Student: The target is dihydrofolate reductase from Bacteroidota: MKLSLIVAIAENNVIGKDNKLIWHLPADLKYFKALTMGCPIIMGRKTFDSIGKPLHGRTSVIITRNPNYRQDGCLIAHSLQEATAMLKHEAKAFIIGGEQIYRQAINMVDFLYVTKVHHAFDGDAFFPEIKPDLWEKTFQSDHQPDDKNAYPYSFMVYKRKTISIP

The starting minibinder is: QSRFGNAEPVFLAFLEQGFNREEIRQVLSDDEDDFSMSDEEIDELIEELIQYAEEYLRRNPGNEEARKILAVLRELLEERRRRR

Co-folded model of the target and the binder:
């Protein structure tokens, strides 16, 4: 299974405040929808609460420590390892947050789909450093603000580097 | 710099994922479940996607998946224009 992580990161590495996304960037939401349609999406319970409902056309997998947690229309896992195990027959899956899930997942995923918002925001959740010796940038697309997207932004894809031993 | 706004990353996502007609339609629908776009914004995105796909195919004329995506985009735009 190809496991990927999707995240939008501000200039100062902020990814959220009070368990919510801080900015409104419709272009990023459309790109997210295009990447994830028809695929499982894995998230922490607080991220699901922020979204409020299962996303159409995607299979929502919610990670929580609560053994009695139930959510109609969603799969429930109690660890990131359990979530990926229940999806092992899927071609691909996406991890969509939040901060605690990202911190675990960055050591497991094959690809990072990063939206860099070129503006600093006050926030309380952060994305870990994307180390250049572990990650190779394979795509970048730069965009100016427009009447619907208030900040400049870039879409970037990183692939995990493989260690080759001759 | 991208000449096509958001169309380049969205089109490349369609190619990379190997999306079928229904998946493309779902991405480009005005269904308000999780993302809000006006009809005008959707039509503009589809027009930009068509322009990017045509440019892509000029540089990659043998790419059958890109050709299929372009055909779907043209059909979707036609359908939407008829719904006045």
């Amino acid at each position: 299974m190809k496991l990927s992580l999707i995240v939008a990161i501000a200039e100062n590495n902020v990814i959220g405040k009070d368990n919510k996304l801080i900015w409104h960037l419709p272009a990023d939401l459309k790109y997210f929808k295009a990447l994830t349609m028809g695929c499982p999406i894995i998230m922490g319970r607080k991220t699901f609460d922020s979204i409020g409902k299962p996303l159409h056309g995607r299979t929502s997998v919610i990670i929580t420590r609560n053994p009695n947690y139930r959510q109609d229309g969603c799969l429930i896992a109690h660890s990131l390892q359990e979530a990926t195990a229940m999806l092992k027959h899927e071609a691909k899956a996406f991890i969509i947050g939040g901060e605690q899930i990202y911190r675990q997942a960055i050591n497991m995923v094959d690809f990072l789909y990063v939206t860099k918002v070129h503006h600093a925001f006050d926030g309380d959740a952060f994305f870990p450093e994307i180390k250049p010796d572990l990650w190779e940038k394979t795509f970048q697309s730069d965009h100016q603000p427009d009447d619907k997207n208030a900040y400049p932004y870039s879409f970037m894809v990183y692939k995990r580097k493989t260690i080759s031993i001759p | 710099q991208s000449r096509f706004g958001n169309a380049e990353p969205v089109f490349l996502a369609f190619l990379e994922q190997g999306f079928n007609r229904e998946e493309i339609r779902q991405v480009l629908s005005d269904d308000e479940d999780d993302f809000s776009m006006s009809d005008e914004e959707i039509d503009e995105l589809i027009e930009e996607l068509i322009q990017y796909a045509e440019e892509y195919l000029r540089r990659n004329p043998g790419n059958e998946e890109a050709r299929k995506i372009l055909a779907v985009l043209r059909e979707l735009l036609e359908e939407r224009r008829r719904r006045r």

How does it sit?

Tutor: Its first helix lies across target A27, Y31, A34 and L35, reaching strand residues F139 and F155. Its second helix meets target M37, and the following loop runs past target L29 to K33. All structures and outcomes here are computed, and none has been checked by experiment.

Student: What does N6V do to the binder?

Tutor: Predicted affinity rises sharply. N6, in the first helix, touches target A27 and hydrogen bonds to target Y153. Valine gives up that bond, keeps A27 and adds target F155. A nonpolar side chain probably suits this patch between a methyl group and an aromatic ring. This variant becomes the incumbent, the best design so far, on which the next mutation is made.

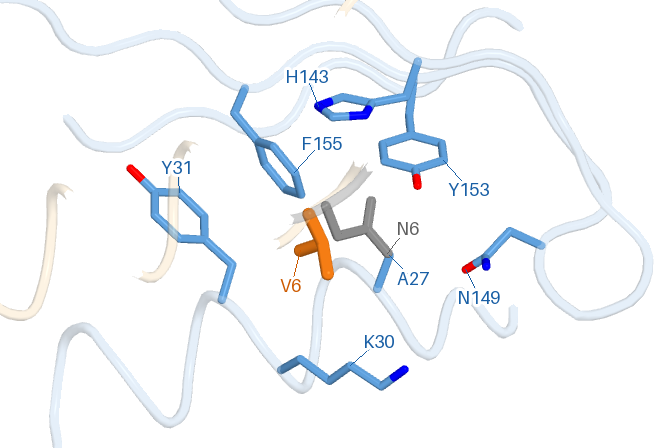
N6V near target A27, Y153 and F155, with the old side chain gray, the new one orange and target residues blue. Only one of the repeated predictions is pictured each time, with dashes for its possible hydrogen bonds; the discussion ignores those that don't recur across predictions.

Student: And F19K, in the loop after that helix?

Tutor: It is computed to be strongly favorable and is carried forward. Phenylalanine rests against target M37, whereas lysine lies along target L35 and hydrogen bonds to the backbone of target L35 and M37. Carbonyls at a helix end welcome a positive amine, which may outweigh both the nearby like charge of target K92 and the loss of binder E16's salt bridge to target K2.

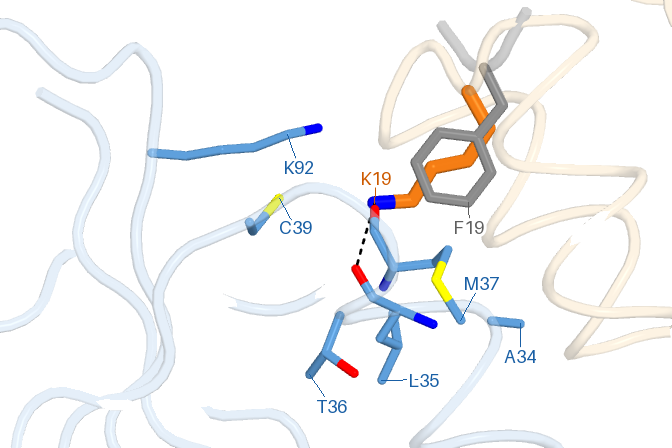
F19K with target L35, M37 and K92.

Student: What about V27W in the second helix?

Tutor: Predicted affinity falls, so the incumbent stays. Valine nestles against target K33, A34 and M37. Tryptophan adds a hydrogen bond to the target K30 backbone but leaves M37, and the binder's loop loses polar links to target H56 and R58. The large ring may be displacing its neighbors.

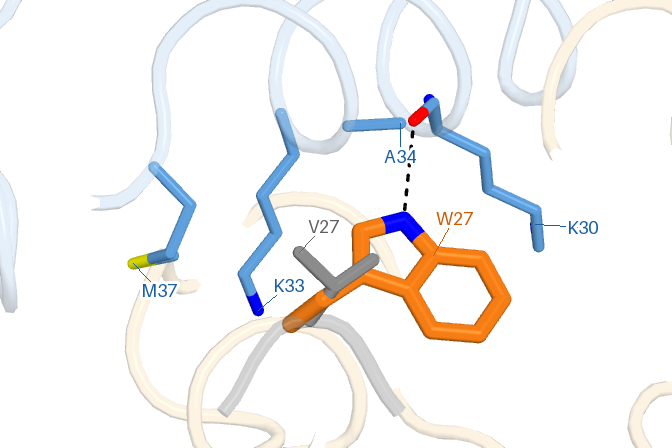
V27W with target K30, K33, A34 and M37.

Student: Suppose P9A is combined with F35L.

Tutor: Predicted affinity holds about level, and neither is kept. In the first helix, alanine retains proline's contacts with target Y31 and F155 but not H143. In the loop, leucine keeps phenylalanine's contact with target L29 and adds target P26 and K30. Both positions stay nonpolar, which may be enough.

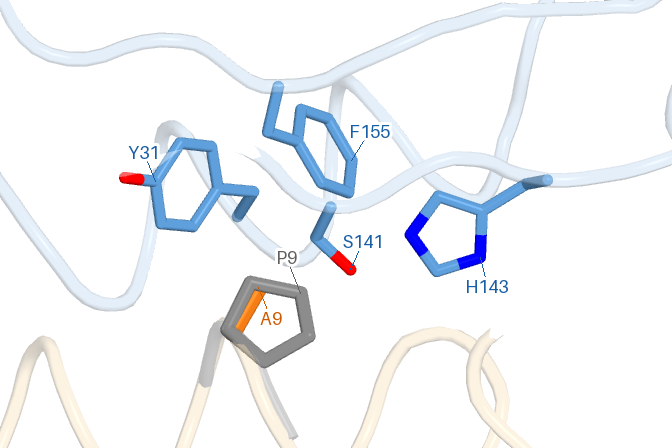
P9A with target Y31, H143 and F155.

Student: How does V27P fare with L45A?

Tutor: The pair is predicted to destabilize the complex greatly and is dropped. Proline loses valine's contact with target A34 and its backbone hydrogen bond to target K33. Binder L45, in the third helix, only grazes target K30, and alanine makes no lasting contact. Proline could distort the second helix, but shortening L45 could also loosen the binder's fold, so the cause is unresolved.

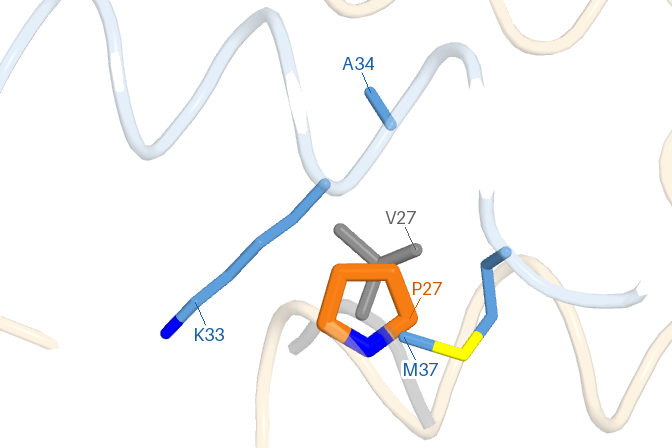
V27P with target K33, A34 and M37.

Student: What happens with Q17L and D34L?

Tutor: Predicted affinity rises, and this variant is the new incumbent. At position 17 in the first helix, leucine gives up glutamine's side-chain hydrogen bonds to target K92 and Y113. It keeps the backbone bond to K92 and fits against target L35, K92 and F94. In the loop, D34's salt bridges with target K33 and R58 give way to leucine contacts with target F32 and L55. Both leucines plausibly cover hydrophobic surface, though neither can be credited alone.

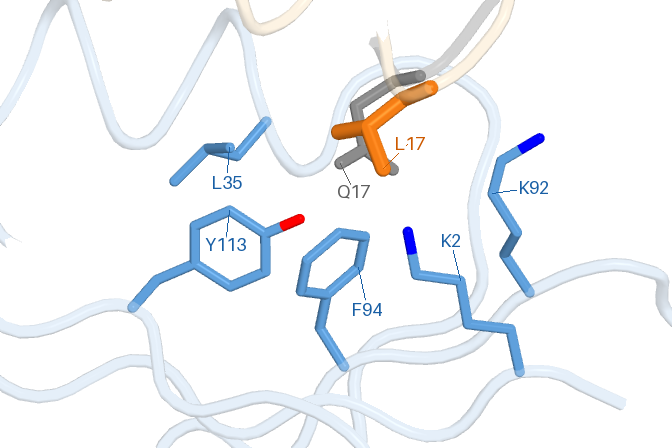
Q17L with target L35, K92, F94 and Y113.

Student: And V27D?

Tutor: It is computed to be strongly unfavorable and is discarded. Aspartate keeps the backbone bond to target K33 and the contact with target M37, but loses target A34, as does binder A13. Placing a carboxylate against these nonpolar side chains probably costs hydration with little in return.

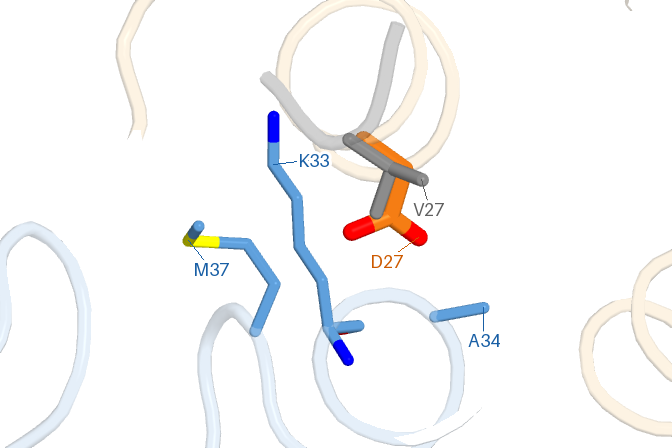
V27D with target K33, A34 and M37.

Student: What comes of Q26M with D31L?

Tutor: Predicted affinity falls steeply, leaving the incumbent in place. In the second helix, methionine keeps glutamine's contact with target M37 and reaches target H56, but the backbone bonds from binder positions 26 and 27 to target K33 disappear. In the loop, leucine abandons D31's hydrogen bond to H56 and lies against target K30 and K33. The lost polar anchoring may be responsible, though either mutation could be driving it.

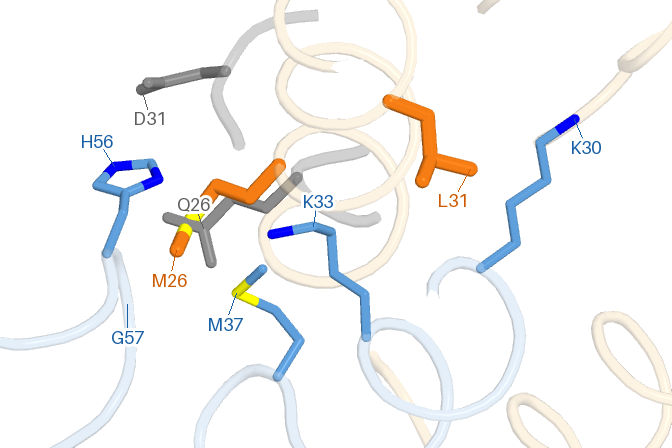
Q26M and D31L with target K30, K33, M37 and H56.

Student: E32R reverses a charge in the loop. What is its effect?

Tutor: The prediction hardly moves, and it is not adopted. Glutamate touches target K33 and pairs with target R58, while arginine merely brushes target K53. Binder D31 picks up a salt bridge with K33, which may compensate.

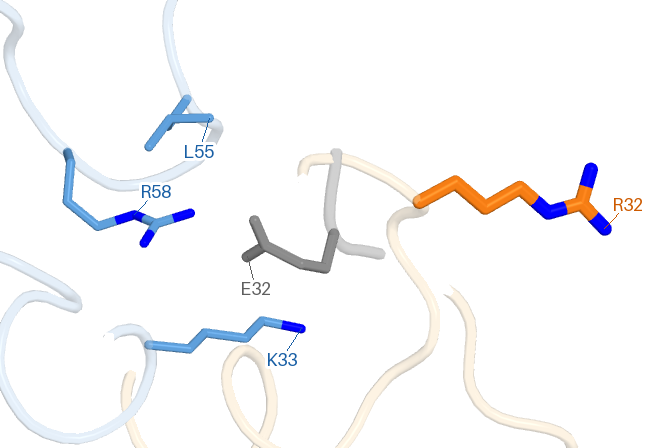
E32R with target K33, L55 and R58.

Student: What does V27W do now that the incumbent carries L17 and L34?

Tutor: It is again predicted to destabilize the complex and is left out. Tryptophan bonds to the target K30 backbone as before and loses valine's contact with target M37. Binder A13 comes away from target A34, and binder Q26 loses its backbone bond to target K33. Crowding remains a reasonable inference.

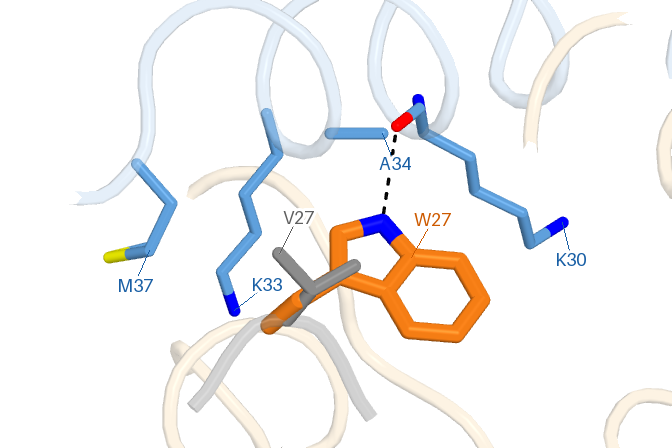
V27W with target K30, K33, A34 and M37.

Student: And L12G in the first helix?

Tutor: It is computed to be roughly neutral, so leucine stays. Glycine loses the contact with target F139, while binder Q1 gains a hydrogen bond to target Q144. The leucine contact may be peripheral, especially as binder P9 also reaches F139.

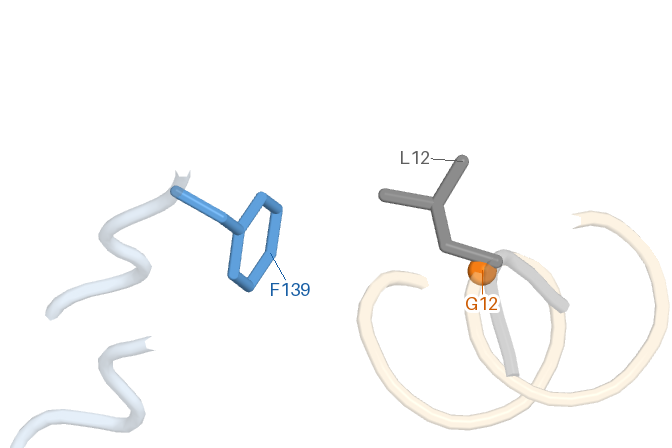
L12G with target F139.

Student: How about D31E with F35M?

Tutor: Predicted affinity is essentially unchanged, and the incumbent stands. Glutamate still touches target H56, though without aspartate's hydrogen bond, so that bond alone seems dispensable. Methionine keeps phenylalanine's contacts with target L29 and K30 and exchanges K33 for P26. Preserving the acidic and nonpolar character of these loop positions may explain the tolerance.

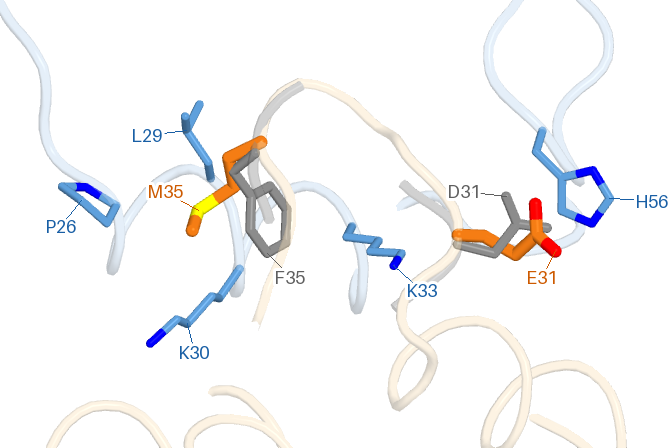
D31E and F35M with target P26, L29, K30, K33 and H56.

Student: What of V10I plus L34F?

Tutor: They make no clear difference to predicted affinity and are not retained. In the first helix, isoleucine extends valine's contact with target A34 to K30 and Y31. In the loop, phenylalanine keeps target F32 but swaps L55 for L29 and I51. Binder A13 loses target A34, so the extra bulk may only redistribute the packing.

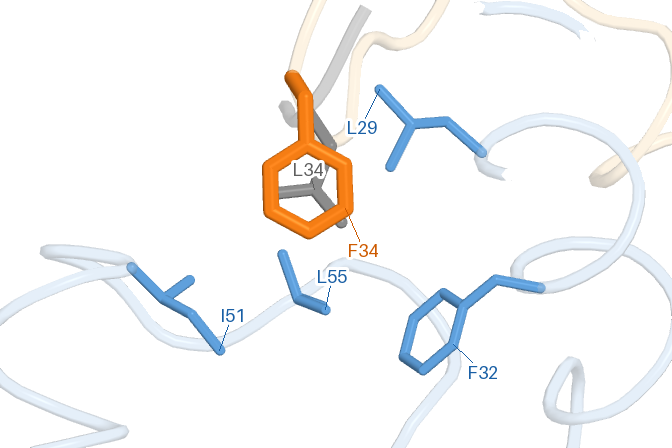
L34F with target L29, F32, I51 and L55.

Student: And E23L with S29T?

Tutor: That variant is computed to be about even with the incumbent, which remains. In the second helix, leucine touches target M37 and G38 just as glutamate does, suggesting the charge matters little there. Threonine loses loop residue S29's backbone bond to target K33, but binder D30 forms one, perhaps replacing it.

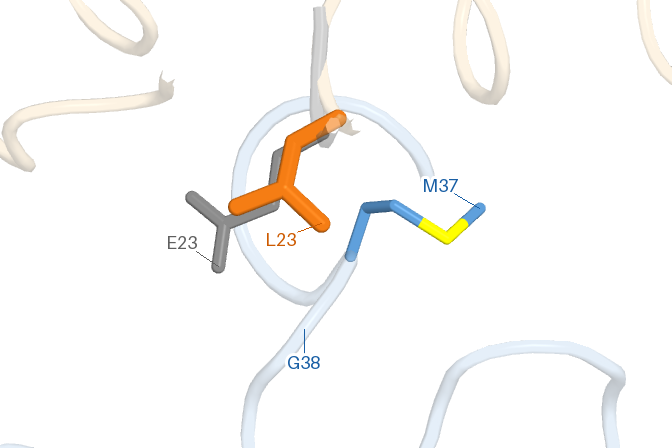
E23L with target M37 and G38.

Student: What does P9A do alongside E32D?

Tutor: Predicted affinity stays much the same, and neither is taken up. Alanine keeps target Y31 and F155 while losing proline's contact with F139. Aspartate leaves target K33 and R58 and pairs with target K53, so one salt bridge appears to stand in for another.

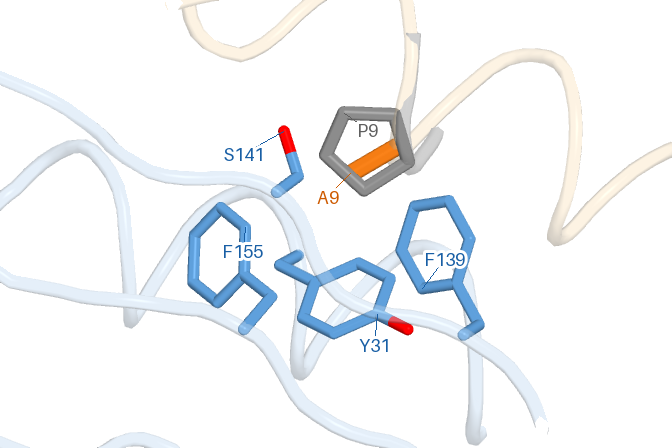
P9A with target Y31, F139 and F155.

Student: Which design is best overall?

Tutor: The one carrying N6V, F19K, Q17L and D34L. Its predicted affinity is far above the starting design's, and its interface is modelled with confidence. Its sequence is: QSRFGVAEPVFLAFLELGKNREEIRQVLSDDEDLFSMSDEEIDELIEELIQYAEEYLRRNPGNEEARKILAVLRELLEERRRRR

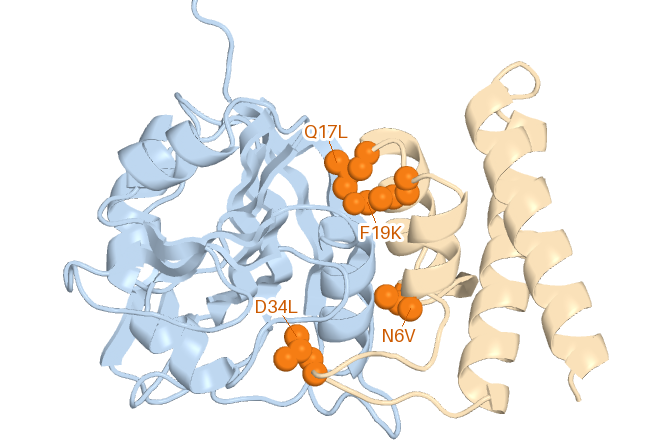
The final complex, with the target pale blue, the binder pale orange and side chains that differ from the start as orange spheres.

Student: So what does this target want from a binder?

Tutor: The predictions favor a nonpolar face on the first helix, with valine at binder position 6 against target A27 and F155, and small residues at 9 and 13 over target Y31, A34 and L35. They favor lysine at 19, bonding to the backbone of target L35 and M37. Leucines at 17 and 34 are favored as a pair, covering target L35 and F94 on one side and F32 and L55 on the other.

Position 27 does best with compact valine against target A34 and M37, with backbone bonds to target K33 close by. Positions 12 and 32 appear forgiving, and 35 accepts several nonpolar side chains. The predictions argue against bulk or negative charge at 27, against proline there combined with alanine at 45, and against making 26 and 31 nonpolar together.